Sequence replacements in a nanobody directed at a thioesterase family protein

The target was a thioesterase family protein from Aquidulcibacter sp.

Target sequence: MDILMRTAGPTPHEFAITALAEDIDFMGHVNNARYLNWIQAAVLDHWQVIAPAAEHAATRWIALRHDIRYLKPAYLGQKLTVAVQLLEVKGPRANYRSTVKRGAELISTIDSMWCALNASNLKPRRMSKALVKHLLSL

Starting nanobody, numbered sequentially rather than by an antibody scheme: QVQLVESGGGLVQAGGSLRLSCVVSGSITDIDILGWYRQAPGKQRELVAAISSIGDTLYVDSVKGRFTISKDNAKKTVYLQMNSLKPEDTADYFCNLFDVSEDDPEVWGQGTQVTVSS

Backbone model:
Amino acid sequence: MDILMRTAGPTPHEFAITALAEDIDFMGHVNNARYLNWIQAAVLDHWQVIAPAAEHAATRWIALRHDIRYLKPAYLGQKLTVAVQLLEVKGPRANYRSTVKRGAELISTIDSMWCALNASNLKPRRMSKALVKHLLSL
Amino acid sequence: QVQLVESGGGLVQAGGSLRLSCVVSGSITDIDILGWYRQAPGKQRELVAAISSIGDTLYVDSVKGRFTISKDNAKKTVYLQMNSLKPEDTADYFCNLFDVSEDDPEVWGQGTQVTVSS
Repeated sequence: MDILMRTAGPTPHEFAITALAEDIDFMGHVNNARYLNWIQAAVLDHWQVIAPAAEHAATRWIALRHDIRYLKPAYLGQKLTVAVQLLEVKGPRANYRSTVKRGAELISTIDSMWCALNASNLKPRRMSKALVKHLLSL
Repeated sequence: QVQLVESGGGLVQAGGSLRLSCVVSGSITDIDILGWYRQAPGKQRELVAAISSIGDTLYVDSVKGRFTISKDNAKKTVYLQMNSLKPEDTADYFCNLFDVSEDDPEVWGQGTQVTVSS
């Protein structure tokens, strides 16, 4: 199978969220900053699922960039799905594309860049080609 | 070409505070990570704290709660606020630009001395 979309990365990882009272600002909808918390939780959950266990202790992550588009508001009690997809790994850097949906309705899109750090000395950790191939396989 | 210049070191009594500055000249990218390292006499250089372009931070355990890394993008300056200083914090302190890509070289400043007397 030589389809560009199939070589771009694994199937999106889904992470369920319910908008809680603490997520709502005084204007009556989810505070824009809360989307970043949800994305961080979903990306870290994805790492725990796809990375070999030895890599969990070896790696710390620091965020380099988030590009968030807020398409529709979300409200208290709504059930949302955060879907995160690892698109690319270059050396110590990982690029994710994420969405927040209410059913089929797209609420937000987020593109993020993260840097892997060696847990013992906190320098950028270049991942092996074998690990990268594993992380991006389906 | 990126250059880093540290300042703000000096002699301080235990329990005191200092603020280090690292002025960045040249071009940096929105993906760069800046960090503070220290090297005590006869010891290897160790990380103290790091900050990403978007302000995400990491600290070594020995300085958590006492040191704060921050930046001012308009001044192209990274700071290390050091509170509750201990004699063990005596070291040369270095600013560093992390190599986060295969083509970006690691860049170091010249350092600034911090001496904490008892």

All structures, and the effects of all sequence changes, were computed predictions rather than measurements.

(1) Our model estimated that replacing Asp56 with Tyr in the binder's CDR2 diminished binding relative to the starting design. Asp56 had rested against target Ile62 and hydrogen-bonded to the backbone of target Ala63, whereas the mutant could not be placed reliably. The bulky ring may have been unable to reproduce that short polar contact. The starting design was kept.

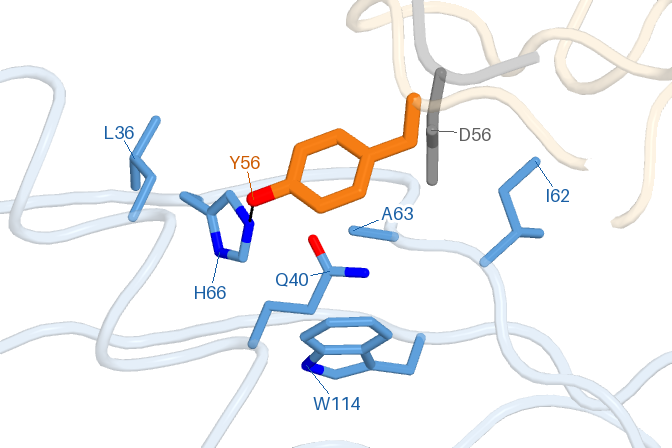
Asp56 to Tyr near target Ile62, Ala63 and Trp114, with the old side chain gray, the new one orange and target residues blue. Dashes in these pictures mark polar contacts in a single prediction; the text goes by what most predictions agree on, which may be fewer bonds.

(2) Computationally, the binder carrying Thr57 to Ala in CDR2, with Phe98 to Leu and Asp104 to Glu in CDR3, bound far more favorably than the starting design. Position 57 still grazed target Ile62, and position 98 still lay against target Pro124. Asp104 had lacked a steady contact, but Glu104 formed a salt bridge with target Lys123, plausibly through its longer reach. Binder Asp32 also gained a salt bridge with target Arg93, and binder Val60 met target Leu122. No single replacement could be credited, and all three were carried forward in the best design so far.

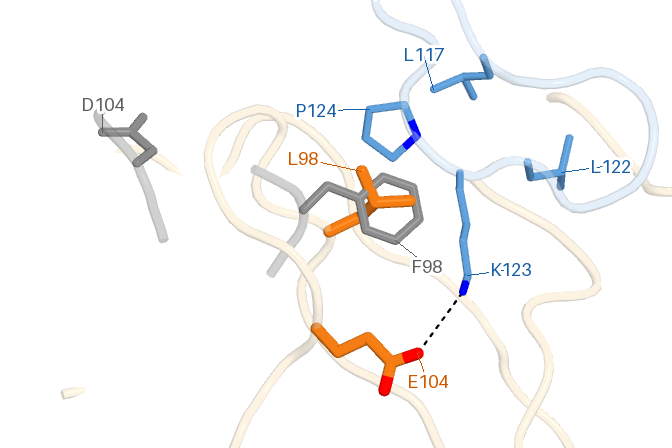
Phe98 to Leu and Asp104 to Glu, with target Leu117, Leu122, Lys123 and Pro124.

(3) The CDR2 mutant combining Ser52 to Trp, Ile54 to Met and Leu58 to Ala was predicted to perform far worse than the best design so far. The original residues had lined the target strand from Arg60 to His66, with Ser52 hydrogen-bonded to the backbone of target Ala63. No dependable complex emerged. Crowding by tryptophan or lost nonpolar contact could have been responsible, but the effects were not separated.

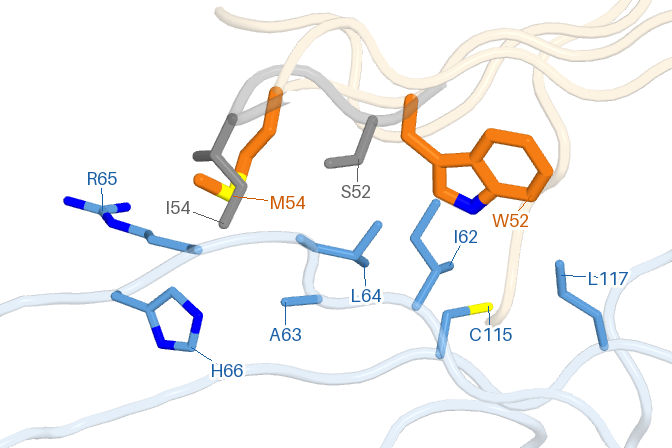
Ile54 to Met and Ser52 to Trp beside target residues Ile62 to His66.

(4) Carrying Glu102 to Asp in CDR3, the binder was expected to attach about as firmly as the best design so far. Glu102 had no stable partner, and Asp102 only brushed target Pro124, while binder Ser52 lost contact with target Leu64. Shortening a peripheral side chain while keeping its charge apparently mattered little. Glu102 was retained.

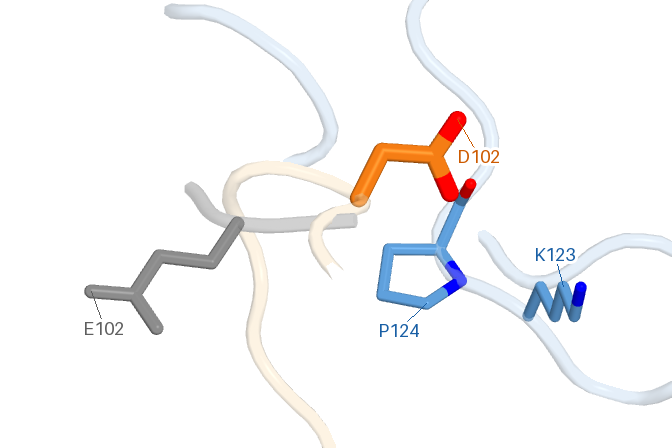
Glu102 to Asp near target Lys123 and Pro124, with the old binder superimposed on the new pose.

(5) With Asp32 to Tyr in CDR1, Ala57 to Phe in CDR2 and Val100 to Tyr in CDR3, predicted affinity fell below that of the best design so far. Position 32 exchanged its salt bridge with target Arg93 for a glancing contact with target Leu64, and position 57 remained marginal. Val100 had contacted target Cys115, and Tyr100 added target Leu64 and Arg93. Binder Ile31 and Leu58 also gained contacts, although binder Val60 lost target Leu122. The added packing thus brought no net benefit, and the mutant was set aside.

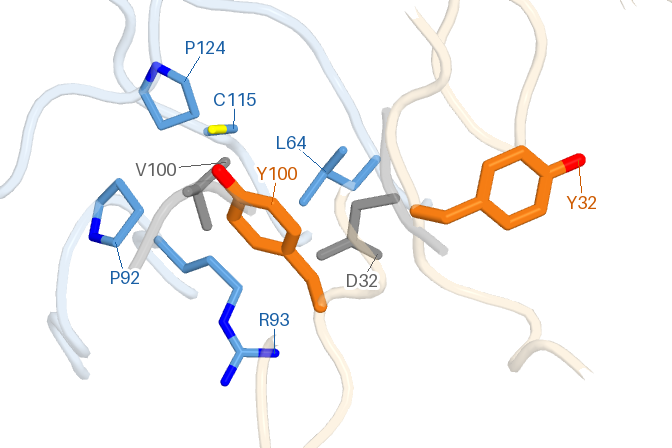
Val100 to Tyr and Asp32 to Tyr near target Leu64, Arg93 and Cys115, with the old binder superimposed on the new pose.

(6) Against the best design so far, Leu58 to Trp in CDR2, with Val100 to Leu and Glu104 to Gln in CDR3, was predicted to give a much poorer binder. Leu58 had packed against target Arg60, Ile62 and Leu117, Val100 had met target Cys115, and Glu104 had paired with target Lys123. The mutant's placement was uncertain. Added bulk and the missing negative charge were both plausible causes.

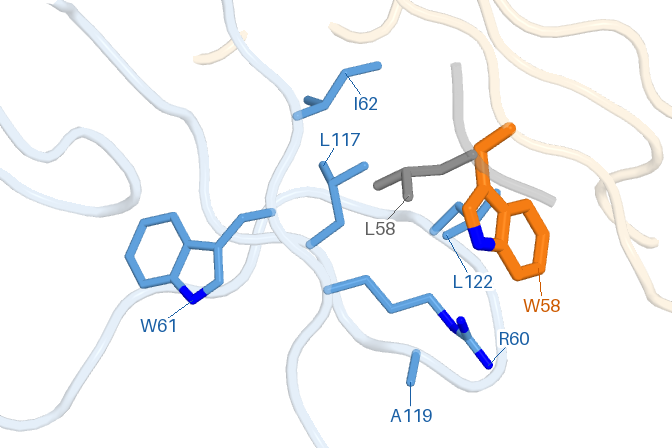
Leu58 to Trp among target Arg60, Ile62, Leu117 and Leu122.

(7) Our model estimated that Ile54 to Lys in CDR2 greatly diminished binding relative to the best design so far. Ile54 had lain across target Ala63, Leu64, Arg65 and His66, and the mutant had no well-defined binding mode. This stretch probably suited a branched, nonpolar side chain better than a flexible one bringing positive charge near target Arg65.

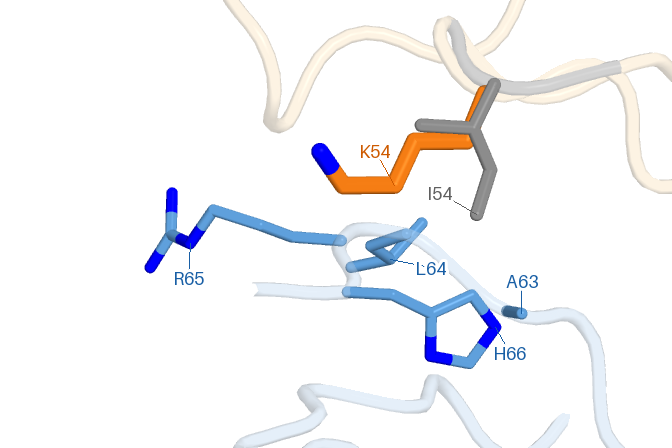
Ile54 to Lys beside target residues Ala63 to His66, with the mutant superimposed on the earlier design's pose.

(8) Computationally, the binder carrying Asp32 to Ile in CDR1, with Asp56 to Glu and Tyr59 to Phe in CDR2, bound far less favorably than the best design so far. Asp32 had paired with target Arg93, Asp56 had bonded to the backbone of target Ala63, and Tyr59 had skimmed target Leu122. The new contacts could not be established. A longer acid at position 56 may have misplaced the hydrogen bond, although that replacement was not isolated.

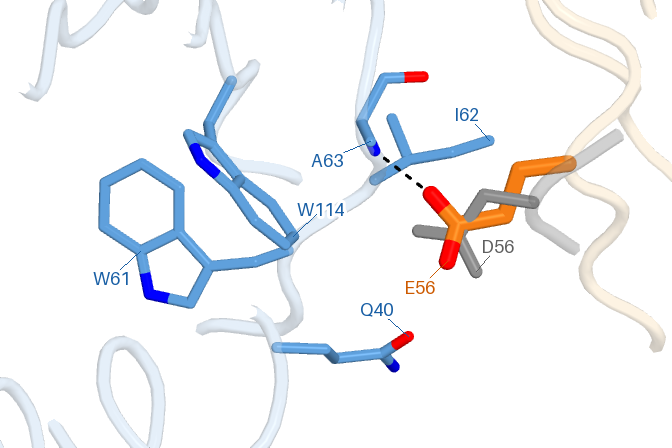
Asp56 to Glu with target Gln40, Ile62, Ala63 and Trp114.

(9) The CDR3 mutant Leu98 to Tyr was predicted to perform far worse than the best design so far. Leu98 had rested on target Pro124, and no trustworthy arrangement was found with tyrosine. Phenylalanine had made the same contact in the starting design, so the polar hydroxyl, perhaps together with the ring's bulk, may have been poorly accommodated.

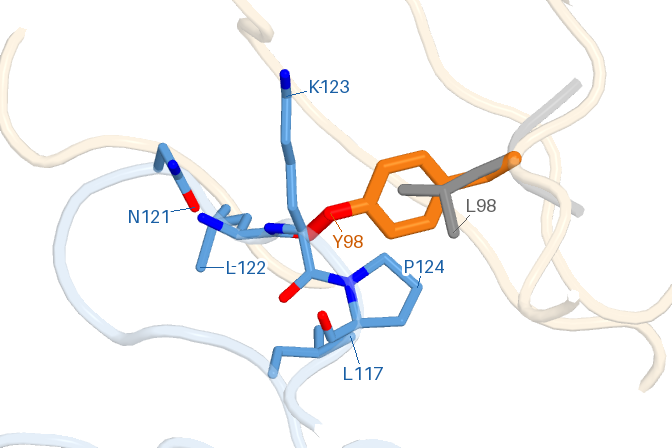
Leu98 to Tyr near target Leu117, Leu122 and Pro124.

(10) Carrying Ile54 to Val, Asp56 to Glu and Tyr59 to Ile, all in CDR2, the binder was expected to attach much less firmly than the best design so far. Ile54 and Asp56 had together covered target residues Ile62 to His66, while Tyr59 had been peripheral. The mutant could not be positioned with confidence. It shared Glu56 with mutant 8, which cast suspicion on that residue without excluding the other replacements.

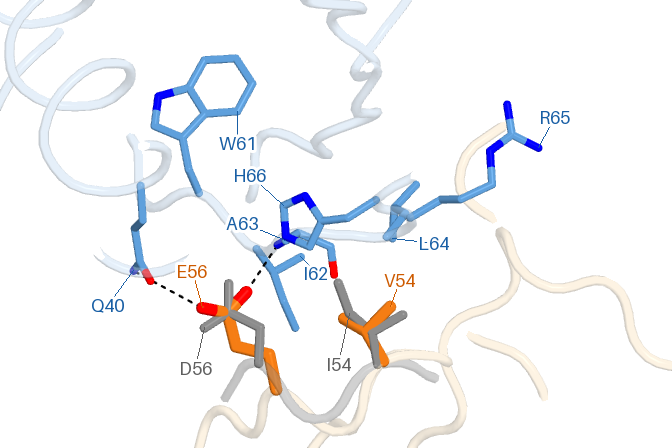
Ile54 to Val and Asp56 to Glu along target residues Trp61 to His66.

(11) With Val100 to Trp in CDR3, predicted affinity dropped far below that of the best design so far. Valine had contacted target Cys115, whereas tryptophan lay against target Pro92, Arg93 and Pro124. These contacts did not by themselves explain so large a loss, although the site may have preferred a compact side chain.

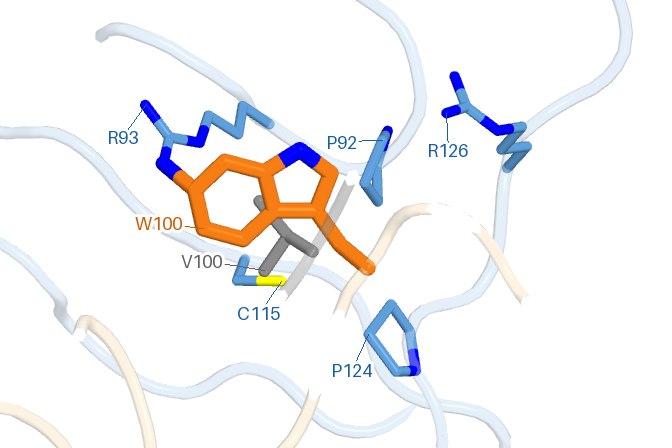
Val100 to Trp with target Pro92, Arg93, Cys115 and Pro124.

(12) Against the best design so far, Ala50 to Lys in CDR2 was predicted to leave a much weaker binder. Ala50 had lightly touched target Ile62 and Leu122, and the mutant yielded no reliable complex. A long, charged side chain probably found neither room nor a polar partner beside these hydrophobic residues.

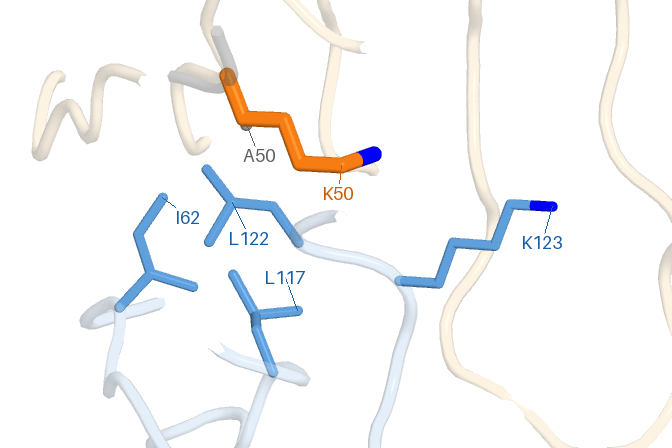
Ala50 to Lys near target Ile62, Leu117, Leu122 and Lys123.

(13) Our model estimated that Ile51 to Met, Ser53 to Asp and Asp56 to Leu, all in CDR2, sharply diminished binding relative to the best design so far. Ile51 had only grazed target Ile62, but Ser53 and Asp56 had hydrogen-bonded to the target backbone at Leu64 and Ala63, respectively. The mutant's pose was unresolved. Leucine's side chain cannot hydrogen-bond and aspartate lacks serine's donor hydroxyl, so either bond may have been lost.

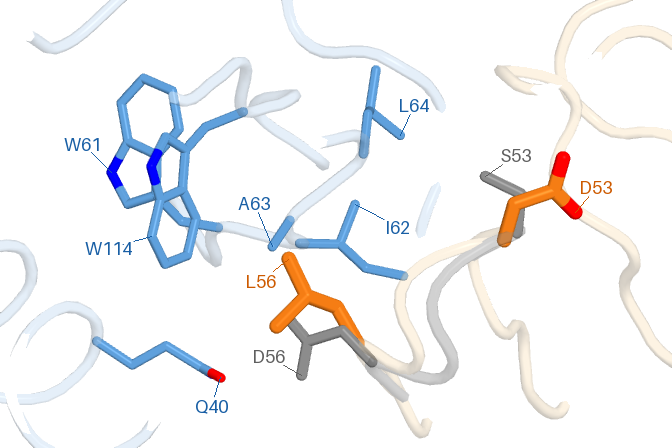
Asp56 to Leu and Ser53 to Asp near target Ile62, Ala63 and Leu64, with the mutant superimposed on the earlier design's pose.

(14) Computationally, the binder carrying Tyr59 to Arg in CDR2 bound less favorably than the best design so far. A faint contact with target Leu122 gave way to one with target Arg60, possibly bringing like charges together. Elsewhere, binder Ile33 reached target Leu117, binder Tyr37 bonded to the backbone of target Asn121, and binder Glu106 paired with target Lys123. However, binder Asp32, Ser52 and Leu58 lost their respective contacts with target Arg93, Leu64 and Leu117. Tyr59 was retained.

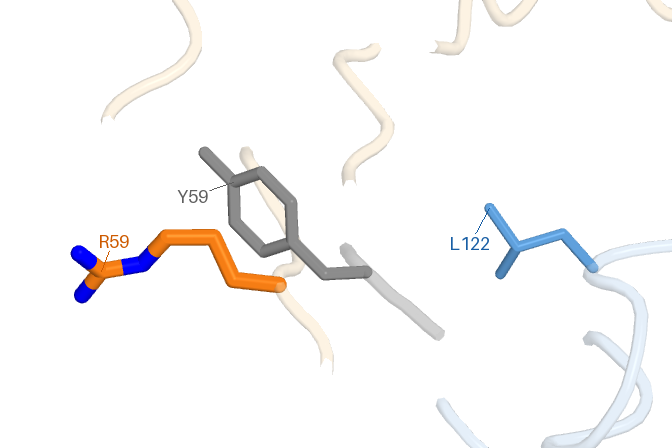
Tyr59 to Arg beside target Leu122.

(15) The mutant combining Ile51 to Val and Ile54 to Thr in CDR2 with Val100 to Arg in CDR3 was predicted to perform far worse than the best design so far. Ile51 had been marginal, but Ile54 had covered target residues Ala63 to His66, and Val100 had met target Cys115. No convincing pose was obtained. Making these packing positions polar or charged may have been costly, although their contributions could not be distinguished.

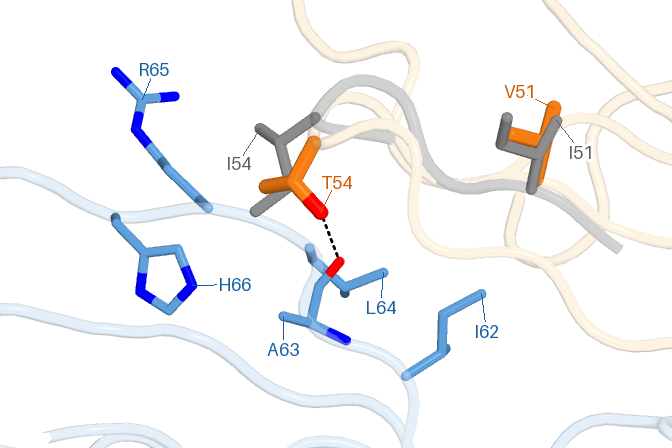
Ile54 to Thr and Ile51 to Val beside target residues Ile62 to His66.

(16) Carrying Asp99 to Val in CDR3, the binder was expected to attach much more firmly than the best design so far. Asp99 had brushed target Pro124, and Val99 only brushed target Lys123 and Pro124, so direct contact explained little. Elsewhere, binder Ile33, Leu47 and Val100 gained packing against target Ile62, Lys123 and Arg126, respectively, while the salt bridge from binder Asp32 to target Arg93 disappeared. A neutral, branched residue may have reshaped this acidic loop and improved the binder's seating. This mutant became the best design so far.

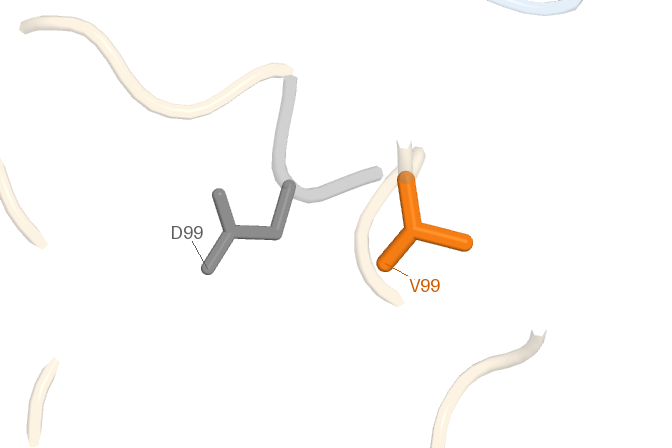
Asp99 to Val, with no target residue close enough to be drawn.

(17) With Ile33 to Phe in CDR1, Leu58 to Ile in CDR2 and Asp103 to Lys in CDR3, predicted affinity fell far below that of the best design so far. Ile33 had contacted target Ile62, Leu64 and Cys115, Leu58 had met target Arg60, Ile62 and Leu117, and the backbone of Asp103 had hydrogen-bonded to target Lys123. The mutant's contacts could not be assigned. Altered hydrophobic shape or a positive charge near target Lys123 could have contributed.

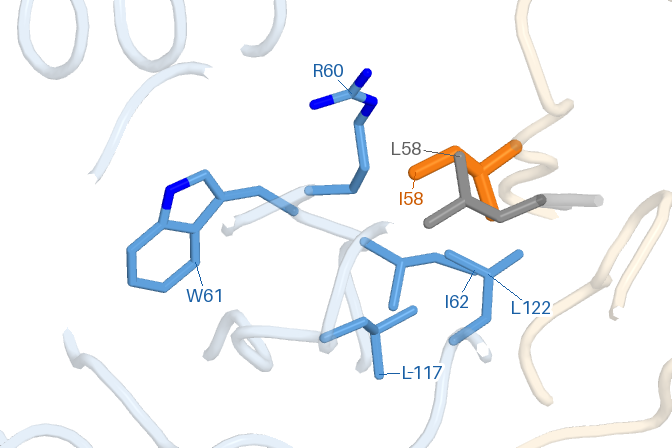
Leu58 to Ile among target Arg60, Ile62, Leu117 and Leu122.

(18) Against the best design so far, Asp56 to Met in CDR2 was predicted to give a poorer binder. Methionine kept the packing against target Ile62 and Ala63 and added target Gln40 and Trp114, but lost the hydrogen bond to the Ala63 backbone. Binder Leu47, Leu98 and Val100 also lost contact with target Lys123, Pro124 and Arg126, respectively. The wider local packing apparently did not compensate, and Asp56 was retained.

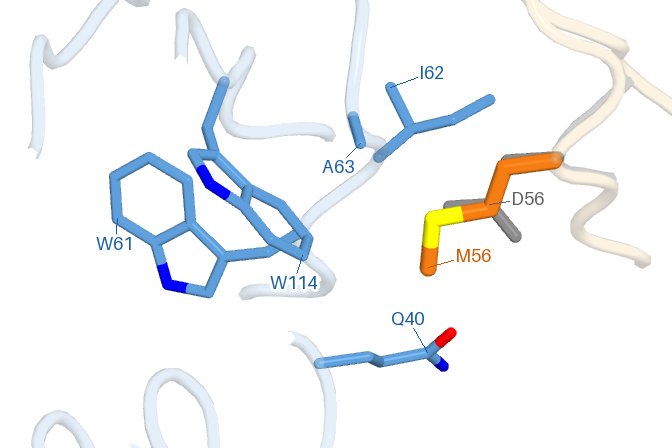
Asp56 to Met with target Gln40, Ile62, Ala63 and Trp114.

The best design overall was mutant 16, which carried Thr57 to Ala, Phe98 to Leu, Asp99 to Val and Asp104 to Glu. It was predicted to bind far better than the starting design, and its interface was modelled with confidence.

Final sequence: QVQLVESGGGLVQAGGSLRLSCVVSGSITDIDILGWYRQAPGKQRELVAAISSIGDALYVDSVKGRFTISKDNAKKTVYLQMNSLKPEDTADYFCNLLVVSEDEPEVWGQGTQVTVSS

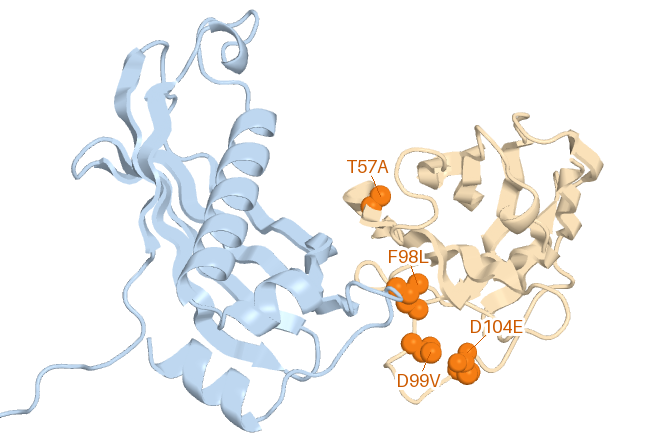
The final complex, with the target pale blue, the binder pale orange and side chains that differ from the start as orange spheres.

Taken together, the predictions favored a binder that fitted closely along the target strand from Arg60 to His66. Aliphatic side chains at binder Ile33, Ile54 and Leu58 supplied the packing, while the short, polar Ser52 and Asp56 hydrogen-bonded to the backbone of target Ala63. Binder Ile31 extended the interface to target Arg93 and Met113. The target loop from Asn121 to Arg126 was met by the aliphatic binder residues Leu47, Val60, Leu98 and Val100. Within that loop, target Lys123 hydrogen-bonded to the backbone of binder Ser101 and Asp103 and paired with the acidic Glu104. Valine was favored over aspartate at binder position 99, the only gain traced to a single replacement, whereas Ala57, Leu98 and Glu104 were supported only as a group.

The predictions disfavored lysine at binder positions 50 and 54, arginine at 59, tyrosine at 98, tryptophan at 100, and tyrosine or methionine in place of Asp56. In general, they favored preserving backbone hydrogen bonds and compact nonpolar packing over enlarging side chains to touch more of the target.